# Side-chain swaps in an antibody Fv against a Tctex-type dynein light chain

A mostly helical surface dotted with acidic side chains poses a chemical problem: a binder that covers a carboxylate displaces its water and must offer something in return. The site studied here, on a Tctex-type dynein light chain from Pythiaceae, mixed such acids with neutral polar and hydrophobic groups and included a short loop. All structures were predicted, and every gain or loss in binding was a computer model's judgement of those structures, not a measurement.

The target, possibly a single domain of the protein, was: MPHNTKDFDFPLLKSDVTQIVQETVLSTLEGNAYDHKKVNDWTTTVAASCVDDLQKLSMNFKYIVTCFVRQRKGAGLELHSSSYWDEKTDGACIVSWENPTMSVVVSVYGIAITSSS

The starting Fv was: VH: EVKLDETGGGLVQPGRPMKLSCVASGFEFNMSKMNWVRQSPEKGLEWVAQIKTRARRSETYYSDSVKGRFTISRDDSKSSVYLQMNNLRAEDMGIYYCTSETGHIEYWGQGTLVTVSA VL: DVVMTQTPLSLPVSLGDQASISCRSSQSVLSGGVNNLLHWYLQKPGQSPKLLIYKASNRFSGVPDRFSGSGSGTDFTLKISRVEAEDLGVYFCSQSVKVPLTFGGGTKLEIK

Co-folded model of the target and the binder:
Amino acid sequence: MPHNTKDFDFPLLKSDVTQIVQETVLSTLEGNAYDHKKVNDWTTTVAASCVDDLQKLSMNFKYIVTCFVRQRKGAGLELHSSSYWDEKTDGACIVSWENPTMSVVVSVYGIAITSSS
Amino acid sequence: EVKLDETGGGLVQPGRPMKLSCVASGFEFNMSKMNWVRQSPEKGLEWVAQIKTRARRSETYYSDSVKGRFTISRDDSKSSVYLQMNNLRAEDMGIYYCTSETGHIEYWGQGTLVTVSA
Amino acid sequence: DVVMTQTPLSLPVSLGDQASISCRSSQSVLSGGVNNLLHWYLQKPGQSPKLLIYKASNRFSGVPDRFSGSGSGTDFTLKISRVEAEDLGVYFCSQSVKVPLTFGGGTKLEIK
Repeated sequence: MPHNTKDFDFPLLKSDVTQIVQETVLSTLEGNAYDHKKVNDWTTTVAASCVDDLQKLSMNFKYIVTCFVRQRKGAGLELHSSSYWDEKTDGACIVSWENPTMSVVVSVYGIAITSSS
Repeated sequence: EVKLDETGGGLVQPGRPMKLSCVASGFEFNMSKMNWVRQSPEKGLEWVAQIKTRARRSETYYSDSVKGRFTISRDDSKSSVYLQMNNLRAEDMGIYYCTSETGHIEYWGQGTLVTVSA
Repeated sequence: DVVMTQTPLSLPVSLGDQASISCRSSQSVLSGGVNNLLHWYLQKPGQSPKLLIYKASNRFSGVPDRFSGSGSGTDFTLKISRVEAEDLGVYFCSQSVKVPLTFGGGTKLEIK
């Protein structure tokens, strides 16, 4: 039921999504140094917490959240994604964060649940 | 460099209202949850109220001792948080601190004294 | 509510001594299996509280390395390796795992 296209327009949520992701990354990782034994738990926690919080923000989207954490050792990283979706309603939000020992990239993809009709 | 400046405290009679204000600077106010915490000799440090960020719909939470009487609010355009206190009681006396929180309370203001006396 | 219990209530020391303060929570403060949301604050005479240690063991910016925090789950310790005059005041532990945020009763660090 596409009553109001604003309710199903992920790009309109980007500033709120960015803030939720930044808050989640800070609450999970601030003050932590890169730790190979813990990084799997950290990435799992960030991604799961983001999905839960985004669902509370809006139930009108399916969400995919990915969380990359890498040790800062000077190696380059290039991330790219491509999508086949509805450019009017669907979108992505990419949030970067870093501290002295690690770099973090969180990608959020929001896909409108409702039919485009 | 971070500053949280509380104002609005003073002497008030029981049953009367009072409004506290806090102006923040030196950090990204819109990214921070804000709390009021009070301190008294009898109870020590006691959390009073919290308001979340705009991304979290500025949701509010209150301790049971003030629920229904106090209202926390924020104005991100003024980097300010407020506490409207209605029907004040003797047990509400103390120093009220404005605090910023990003997973833990990080910064505290200097406090403003609230005295409730007949 | 998560009850925070500090011991001792008063800790008299001589300058240069080591000091140790304990905090116990009534419930685990481990969030998501990854972070102990247990924090330490110092309130110097006539001042508001200031953050010392967050997430059990992380020193806040500008906090000297003579302060260290340890523990997990429900039992936590703050240590000061060599007490200086500027360290005197009341120390509080706090949890931020759930609302209401709760604080310990405080430990007064004072000169013998």

Residues are numbered sequentially along each chain, not by an antibody scheme. Those marked heavy or light belong to the Fv, and all others to the target. Each variant was made from the running best and ranked against it.

## Heavy CDR-H2 and light CDR-L1

The first variant, heavy p.Ala55His, replaced a methyl group that rested against target Asp16 and Gln19. It ranked lower than the starting design. The model could not place the complex with confidence, so no new contacts could be read; an imidazole ring may have been too bulky so near the helix.

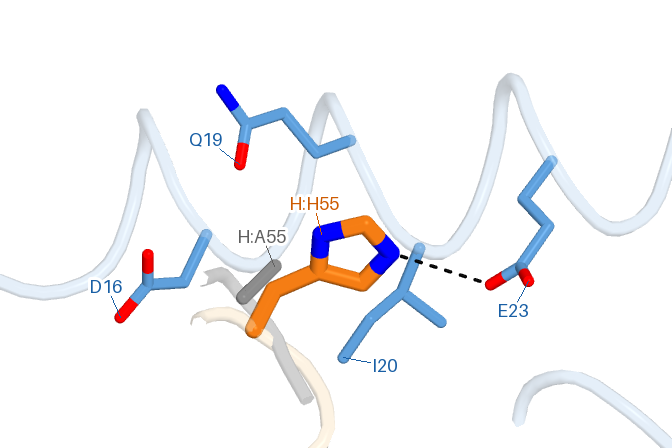
Heavy p.Ala55His beside target Asp16, Gln19, Ile20 and Glu23, with the old side chain gray, the new one orange and target residues blue. Each close-up shows one of several predicted models, with close polar atoms joined by dashes; the description keeps to bonds found in a majority of the models.

Heavy Arg56 lay along target Ile20 and formed salt bridges with Glu23 and Asp53. Exchanging it for an aromatic residue, in heavy p.Arg56Tyr, gave a variant that ranked far lower and had no dependable docking. Tyrosine can cover a hydrophobic patch, but it presumably could not replace a positive charge held between carboxylates.

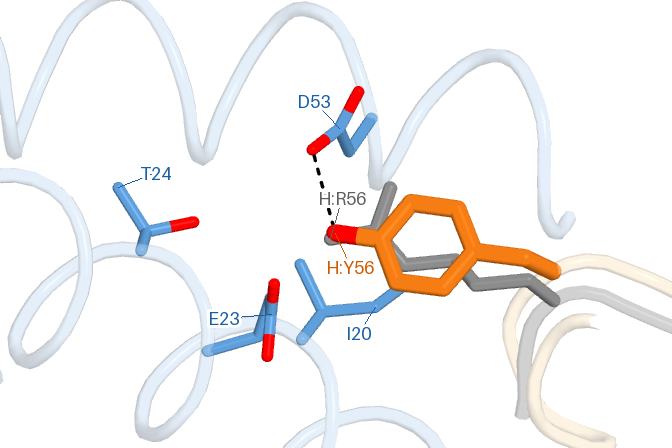
Heavy p.Arg56Tyr with target Ile20, Glu23, Thr24 and Asp53.

Next door, heavy p.Arg57Val altered an arginine that was paired with target Asp16. This variant also ranked far lower, and its placement was uncertain. Valine is short, branched and uncharged, and probably lacked the reach and polar tip needed there.

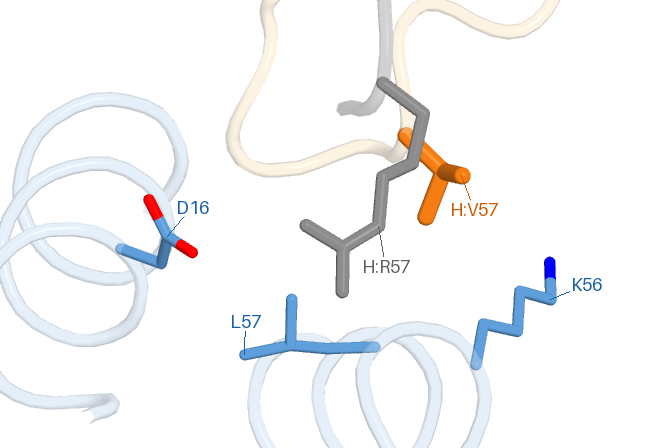
Heavy p.Arg57Val with target Asp16, Lys56 and Leu57.

In CDR-L1, light p.Asn35Thr changed an asparagine that hydrogen-bonded to the backbone of target Thr28. The ranking fell steeply, and no reliable complex emerged. Threonine can also form hydrogen bonds, but its hydroxyl sits closer to the main chain than the asparagine amide and may have fallen short.

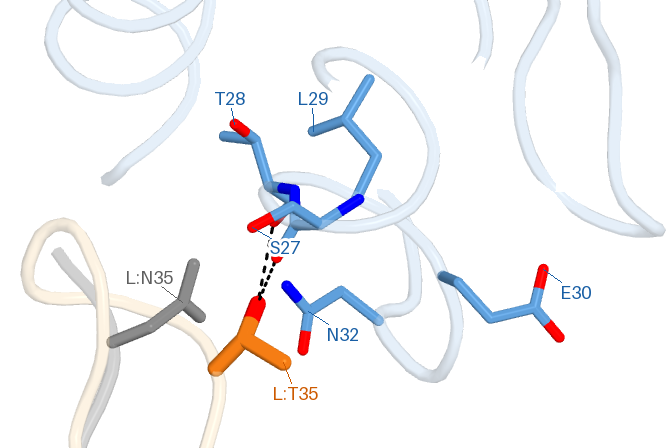
Light p.Asn35Thr with target Ser27, Thr28, Leu29, Glu30 and Asn32.

Heavy Thr53 only grazed target Gln19 and Glu23. The swap heavy p.Thr53Met ranked higher and became the running best. Methionine settled against both residues, suggesting that its long, flexible chain filled space that threonine had left open. The surroundings shifted too: heavy Met31 gained contact with Glu23, heavy Arg56 added hydrogen bonds to Thr24 and the Ile20 backbone, and heavy Arg57 lost its salt bridge with Asp16. The benefit may therefore have come partly from a reseating of the loop.

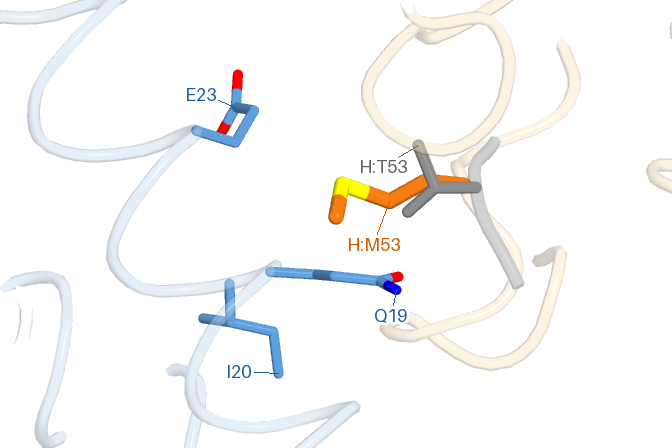
Heavy p.Thr53Met with target Gln19, Ile20 and Glu23.

On this background, heavy p.Ala55Ser/p.Arg56Asn changed both the alanine against target Asp16 and Gln19 and the arginine engaging Ile20, Glu23, Thr24 and Asp53. The pair ranked far lower, leaving the binding geometry unresolved. Loss of the arginine's charge and length was a plausible cause, although the effects of the two swaps could not be separated.

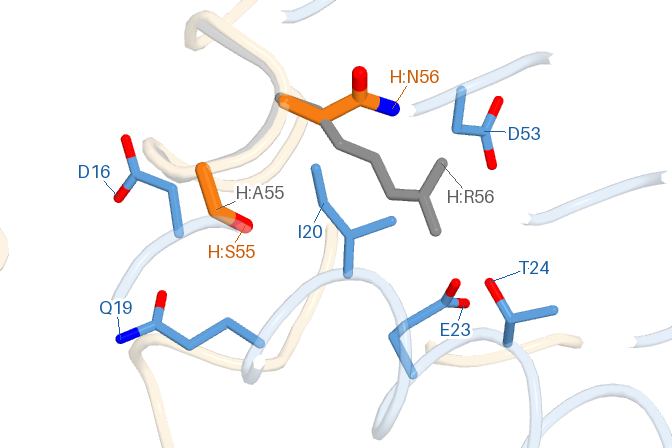
Heavy p.Ala55Ser/p.Arg56Asn laid onto the earlier design's pose, with target Asp16, Gln19, Ile20, Glu23, Thr24 and Asp53.

Light p.Asn35Leu returned to the asparagine bonded to the backbone of target Thr28. It ranked far below the running best, with no trustworthy placement. Leucine resembles asparagine in size but has no polar group. Taken with the threonine result, this suggested that the position needed a hydrogen-bonding group at the right distance.

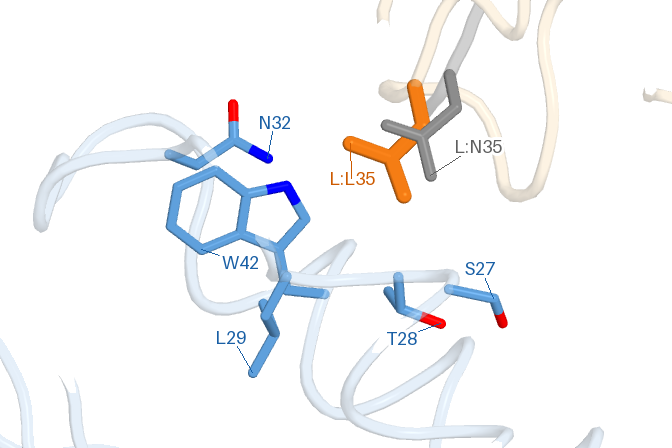
Light p.Asn35Leu with target Ser27, Thr28, Leu29, Asn32 and Trp42.

## The heavy-chain loops along the acidic helix

The variant heavy p.Arg54Ala/p.Glu106Leu removed two charges: an arginine salt-bridged to target Asp16, and a CDR-H3 glutamate lying near the like-charged Glu30. It ranked lower. Neither new residue kept a steady hold on the target. Heavy His104 gained contact and a hydrogen bond with Ser27, but heavy Met31 lost Glu23, heavy Met53 lost Gln19, and heavy Arg56 lost its bond to the Ile20 backbone. Any relief of repulsion seemed to be outweighed by the missing salt bridge and looser fit, though neither swap was tested alone.

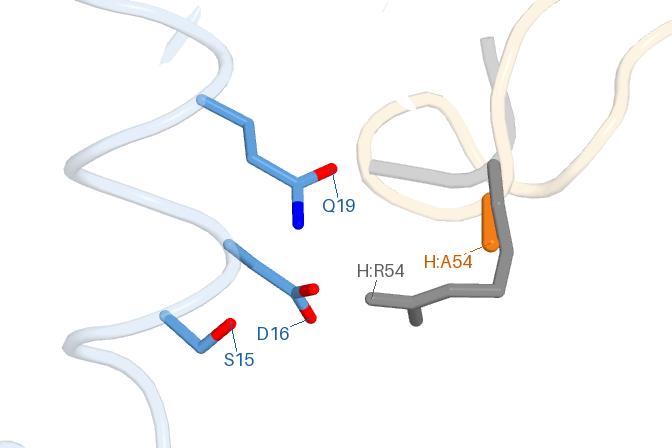
Heavy p.Arg54Ala with target Ser15, Asp16 and Gln19.

In CDR-H1, heavy p.Lys33Val replaced a lysine that made only glancing contact with target Glu23. A far lower ranking followed, and the complex could not be modelled reliably. So slight a contact did not explain the result; the lysine may have contributed positive charge near the acid or supported the adjacent loops.

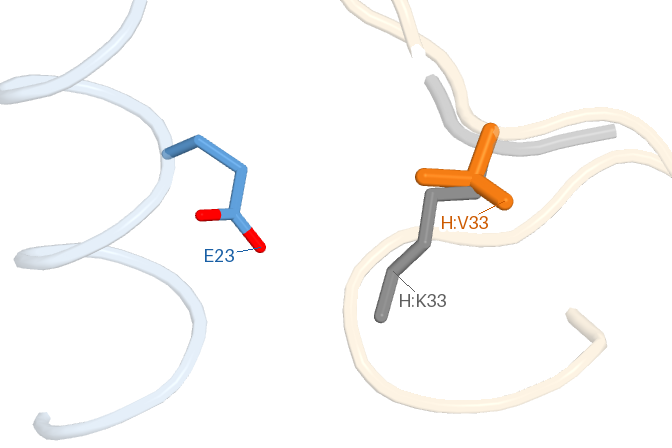
Heavy p.Lys33Val with target Glu23.

Heavy p.Arg54Pro put a rigid ring in place of the arginine paired with target Asp16. It ranked far lower and yielded no convincing arrangement of the partners. Besides removing the charge, proline restricts the backbone and lacks an amide hydrogen, so it may have distorted CDR-H2.

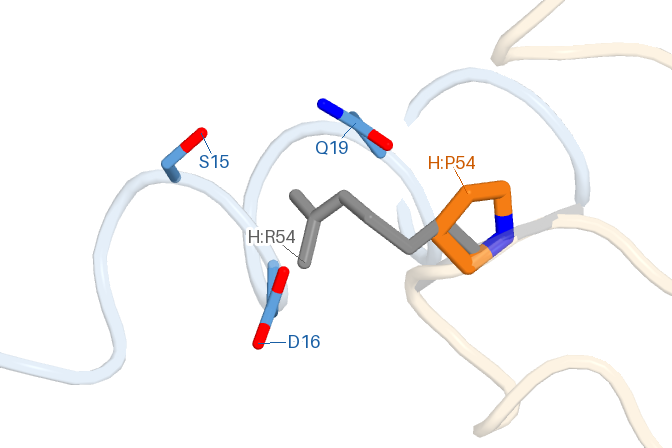
Heavy p.Arg54Pro with target Ser15, Asp16 and Gln19.

With heavy p.Arg54Lys, the same partner of target Asp16 was exchanged for another basic residue. This ranked lower than the running best. The lysine found no stable target contact, and heavy Arg56 lost its hydrogen bond to the Ile20 backbone. Charge alone was apparently insufficient: arginine's longer reach and flat guanidinium group probably suited the carboxylate better.

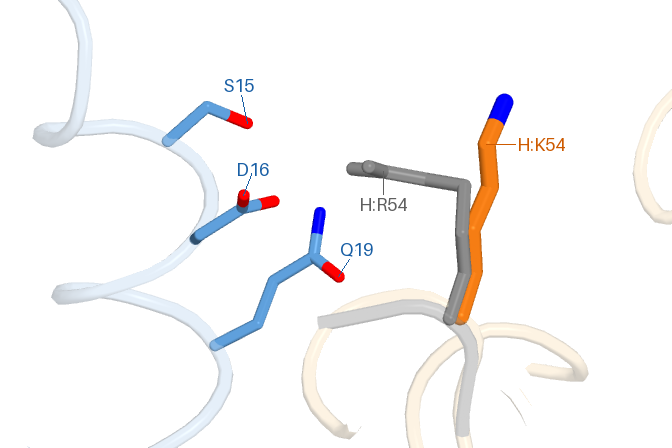
Heavy p.Arg54Lys with target Ser15, Asp16 and Gln19.

In the running best, heavy Arg57 leaned on target Leu57 and hydrogen-bonded to its backbone. The swap heavy p.Arg57His ranked far lower, with the docking left in doubt. Histidine, like valine before it, is shorter than arginine and largely uncharged. Since the arginine had changed partners between designs, its reach and polar tip may have mattered more than any particular salt bridge.

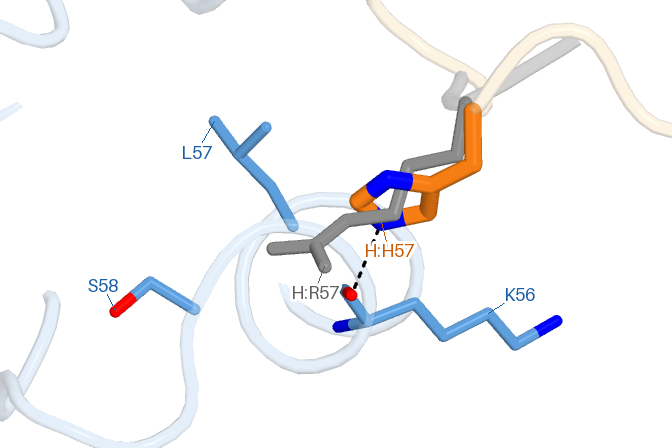
Heavy p.Arg57His with target Lys56, Leu57 and Ser58.

Heavy p.Ala55Gly/p.Gly103Asp combined a swap at the alanine touching target Asp16 and Gln19 with one at a CDR-H3 glycine that skimmed Glu23 and Ser27. The combination ranked far lower, and the model reached no firm placement. Glycine could have loosened CDR-H2, while aspartate would have brought a negative charge near Glu23. Either or both may have been responsible.

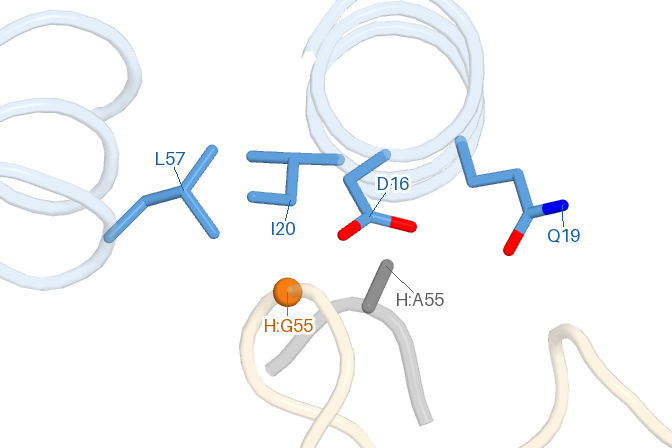
Heavy p.Ala55Gly laid onto the earlier design's pose, with target Asp16, Gln19, Ile20 and Leu57.

Heavy p.Arg56His revisited the arginine that spanned target Ile20, Glu23, Thr24 and Asp53. Once more the variant ranked far lower and its contacts could not be assigned. Tyrosine, asparagine and histidine can all form hydrogen bonds, so the shared deficit was probably a long side chain carrying a dependable positive charge.

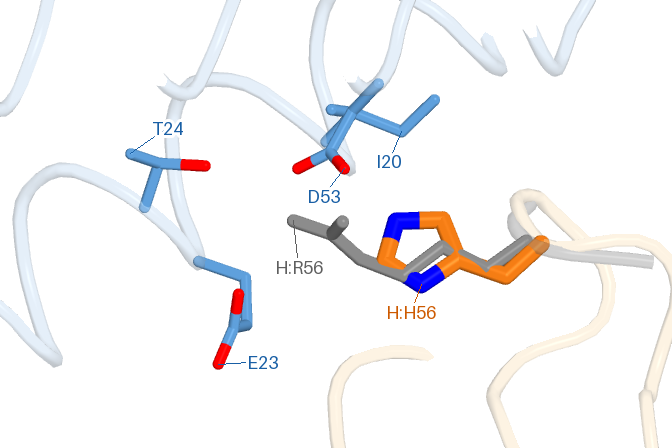
Heavy p.Arg56His laid onto the earlier design's pose, with target Ile20, Glu23, Thr24 and Asp53.

## Heavy CDR-H3 at the end of the helix

Heavy p.Gly103Ser gave a side chain to the glycine that lightly brushed target Glu23 and Ser27. It ranked higher and was carried forward alongside heavy Met53. The serine fitted against Ser27, with no hydrogen bond evident. A small neutral group likely closed a gap without adding charge beside Glu23, and it may also have steadied the loop.

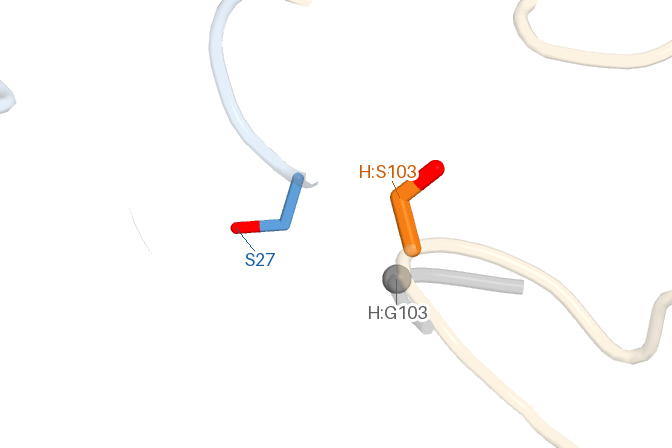
Heavy p.Gly103Ser with target Ser27.

The variant heavy p.Thr102Ile/p.Glu106Lys changed a threonine at the fringe of target Glu23, Leu26 and Glu30, together with the glutamate near Glu30. Ranking higher, it took over as the running best. The isoleucine nestled against Glu23, Leu26 and Ser27, and the lysine formed a salt bridge with Glu30. Added packing and the conversion of repulsion into attraction were both plausible explanations, which this variant alone could not distinguish.

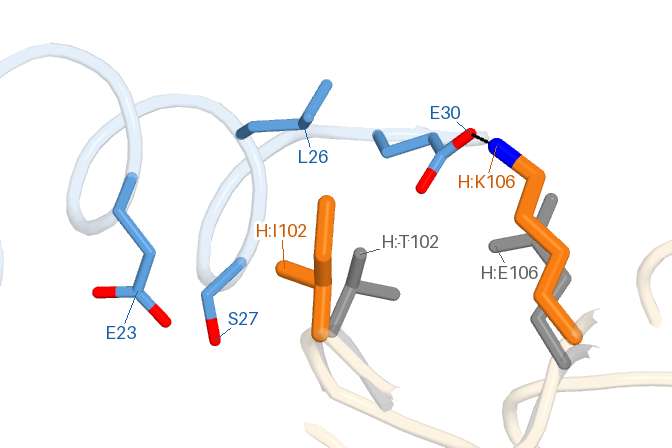
Heavy p.Thr102Ile/p.Glu106Lys with target Glu23, Leu26, Ser27 and Glu30.

Heavy p.Ile102Thr reverted the isoleucine lying against target Glu23, Leu26 and Ser27 while keeping heavy Lys106. It ranked about level with the running best, which therefore retained isoleucine. Threonine touched only Leu26, and heavy Arg56 regained its hydrogen bond to the Ile20 backbone. The preceding gain thus appeared to come mainly from the lysine, with the broader contact of isoleucine adding little overall.

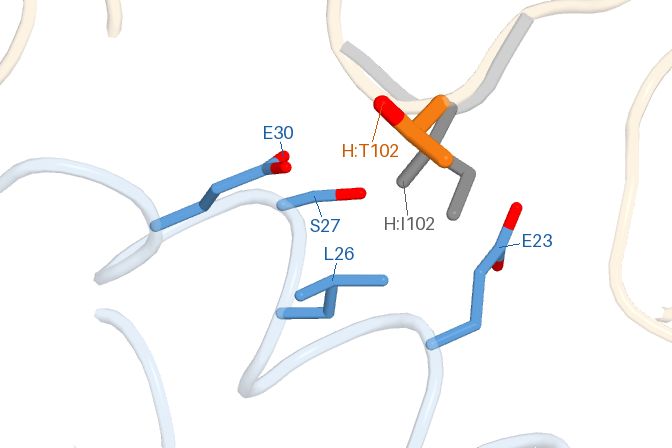
Heavy p.Ile102Thr with target Glu23, Leu26, Ser27 and Glu30.

## The interface as a whole

The best design overall carried heavy p.Thr53Met/p.Thr102Ile/p.Gly103Ser/p.Glu106Lys and an unchanged light chain. It ranked far higher than the start, and its interface was predicted with confidence.

Its sequence was: VH: EVKLDETGGGLVQPGRPMKLSCVASGFEFNMSKMNWVRQSPEKGLEWVAQIKMRARRSETYYSDSVKGRFTISRDDSKSSVYLQMNNLRAEDMGIYYCTSEISHIKYWGQGTLVTVSA VL: DVVMTQTPLSLPVSLGDQASISCRSSQSVLSGGVNNLLHWYLQKPGQSPKLLIYKASNRFSGVPDRFSGSGSGTDFTLKISRVEAEDLGVYFCSQSVKVPLTFGGGTKLEIK

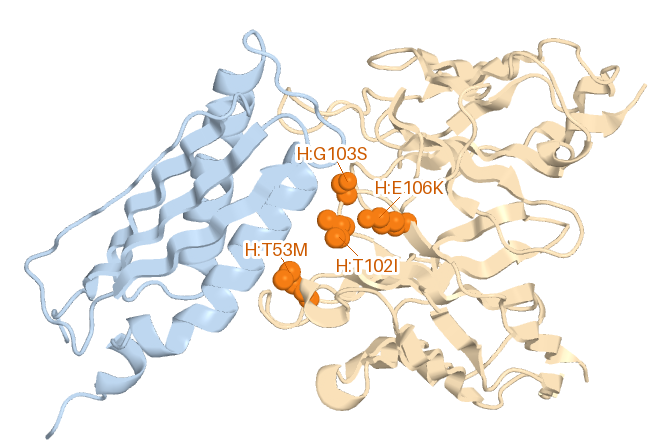
The whole final complex, with the target pale blue, the binder pale orange and the side chains that differ from the start as orange spheres.

The predictions favored positive side chains placed to meet the target's acids: heavy Arg54 at Asp16, heavy Arg56 between Glu23 and Asp53, and heavy Lys106 at Glu30. They also favored heavy Arg57 reaching the Leu57 backbone, heavy Lys33 near Glu23, and the amide of light Asn35 at the Thr28 backbone. Between these polar contacts, they preferred a flexible hydrophobic residue at heavy 53, alanine at heavy 55 and a small neutral serine at heavy 103. Heavy 102 accepted isoleucine or threonine about equally.

Other contacts were never varied, so their importance remained unknown. These were heavy Met31 at Gln22, light Val34 at Asp41 and Trp42, and light Tyr54, Lys55 and Asn58 around the stretch from Ser27 to Gly31.

The changes to avoid, on these predictions, were replacing the CDR-H2 arginines (even with lysine at heavy 54), putting bulk at heavy 55, trading away heavy Lys33 or light Asn35, and leaving an acid facing Glu30. The model favored keeping the long basic side chains and the backbone-binding amide, filling small gaps beside them, and answering Glu30 with a positive charge.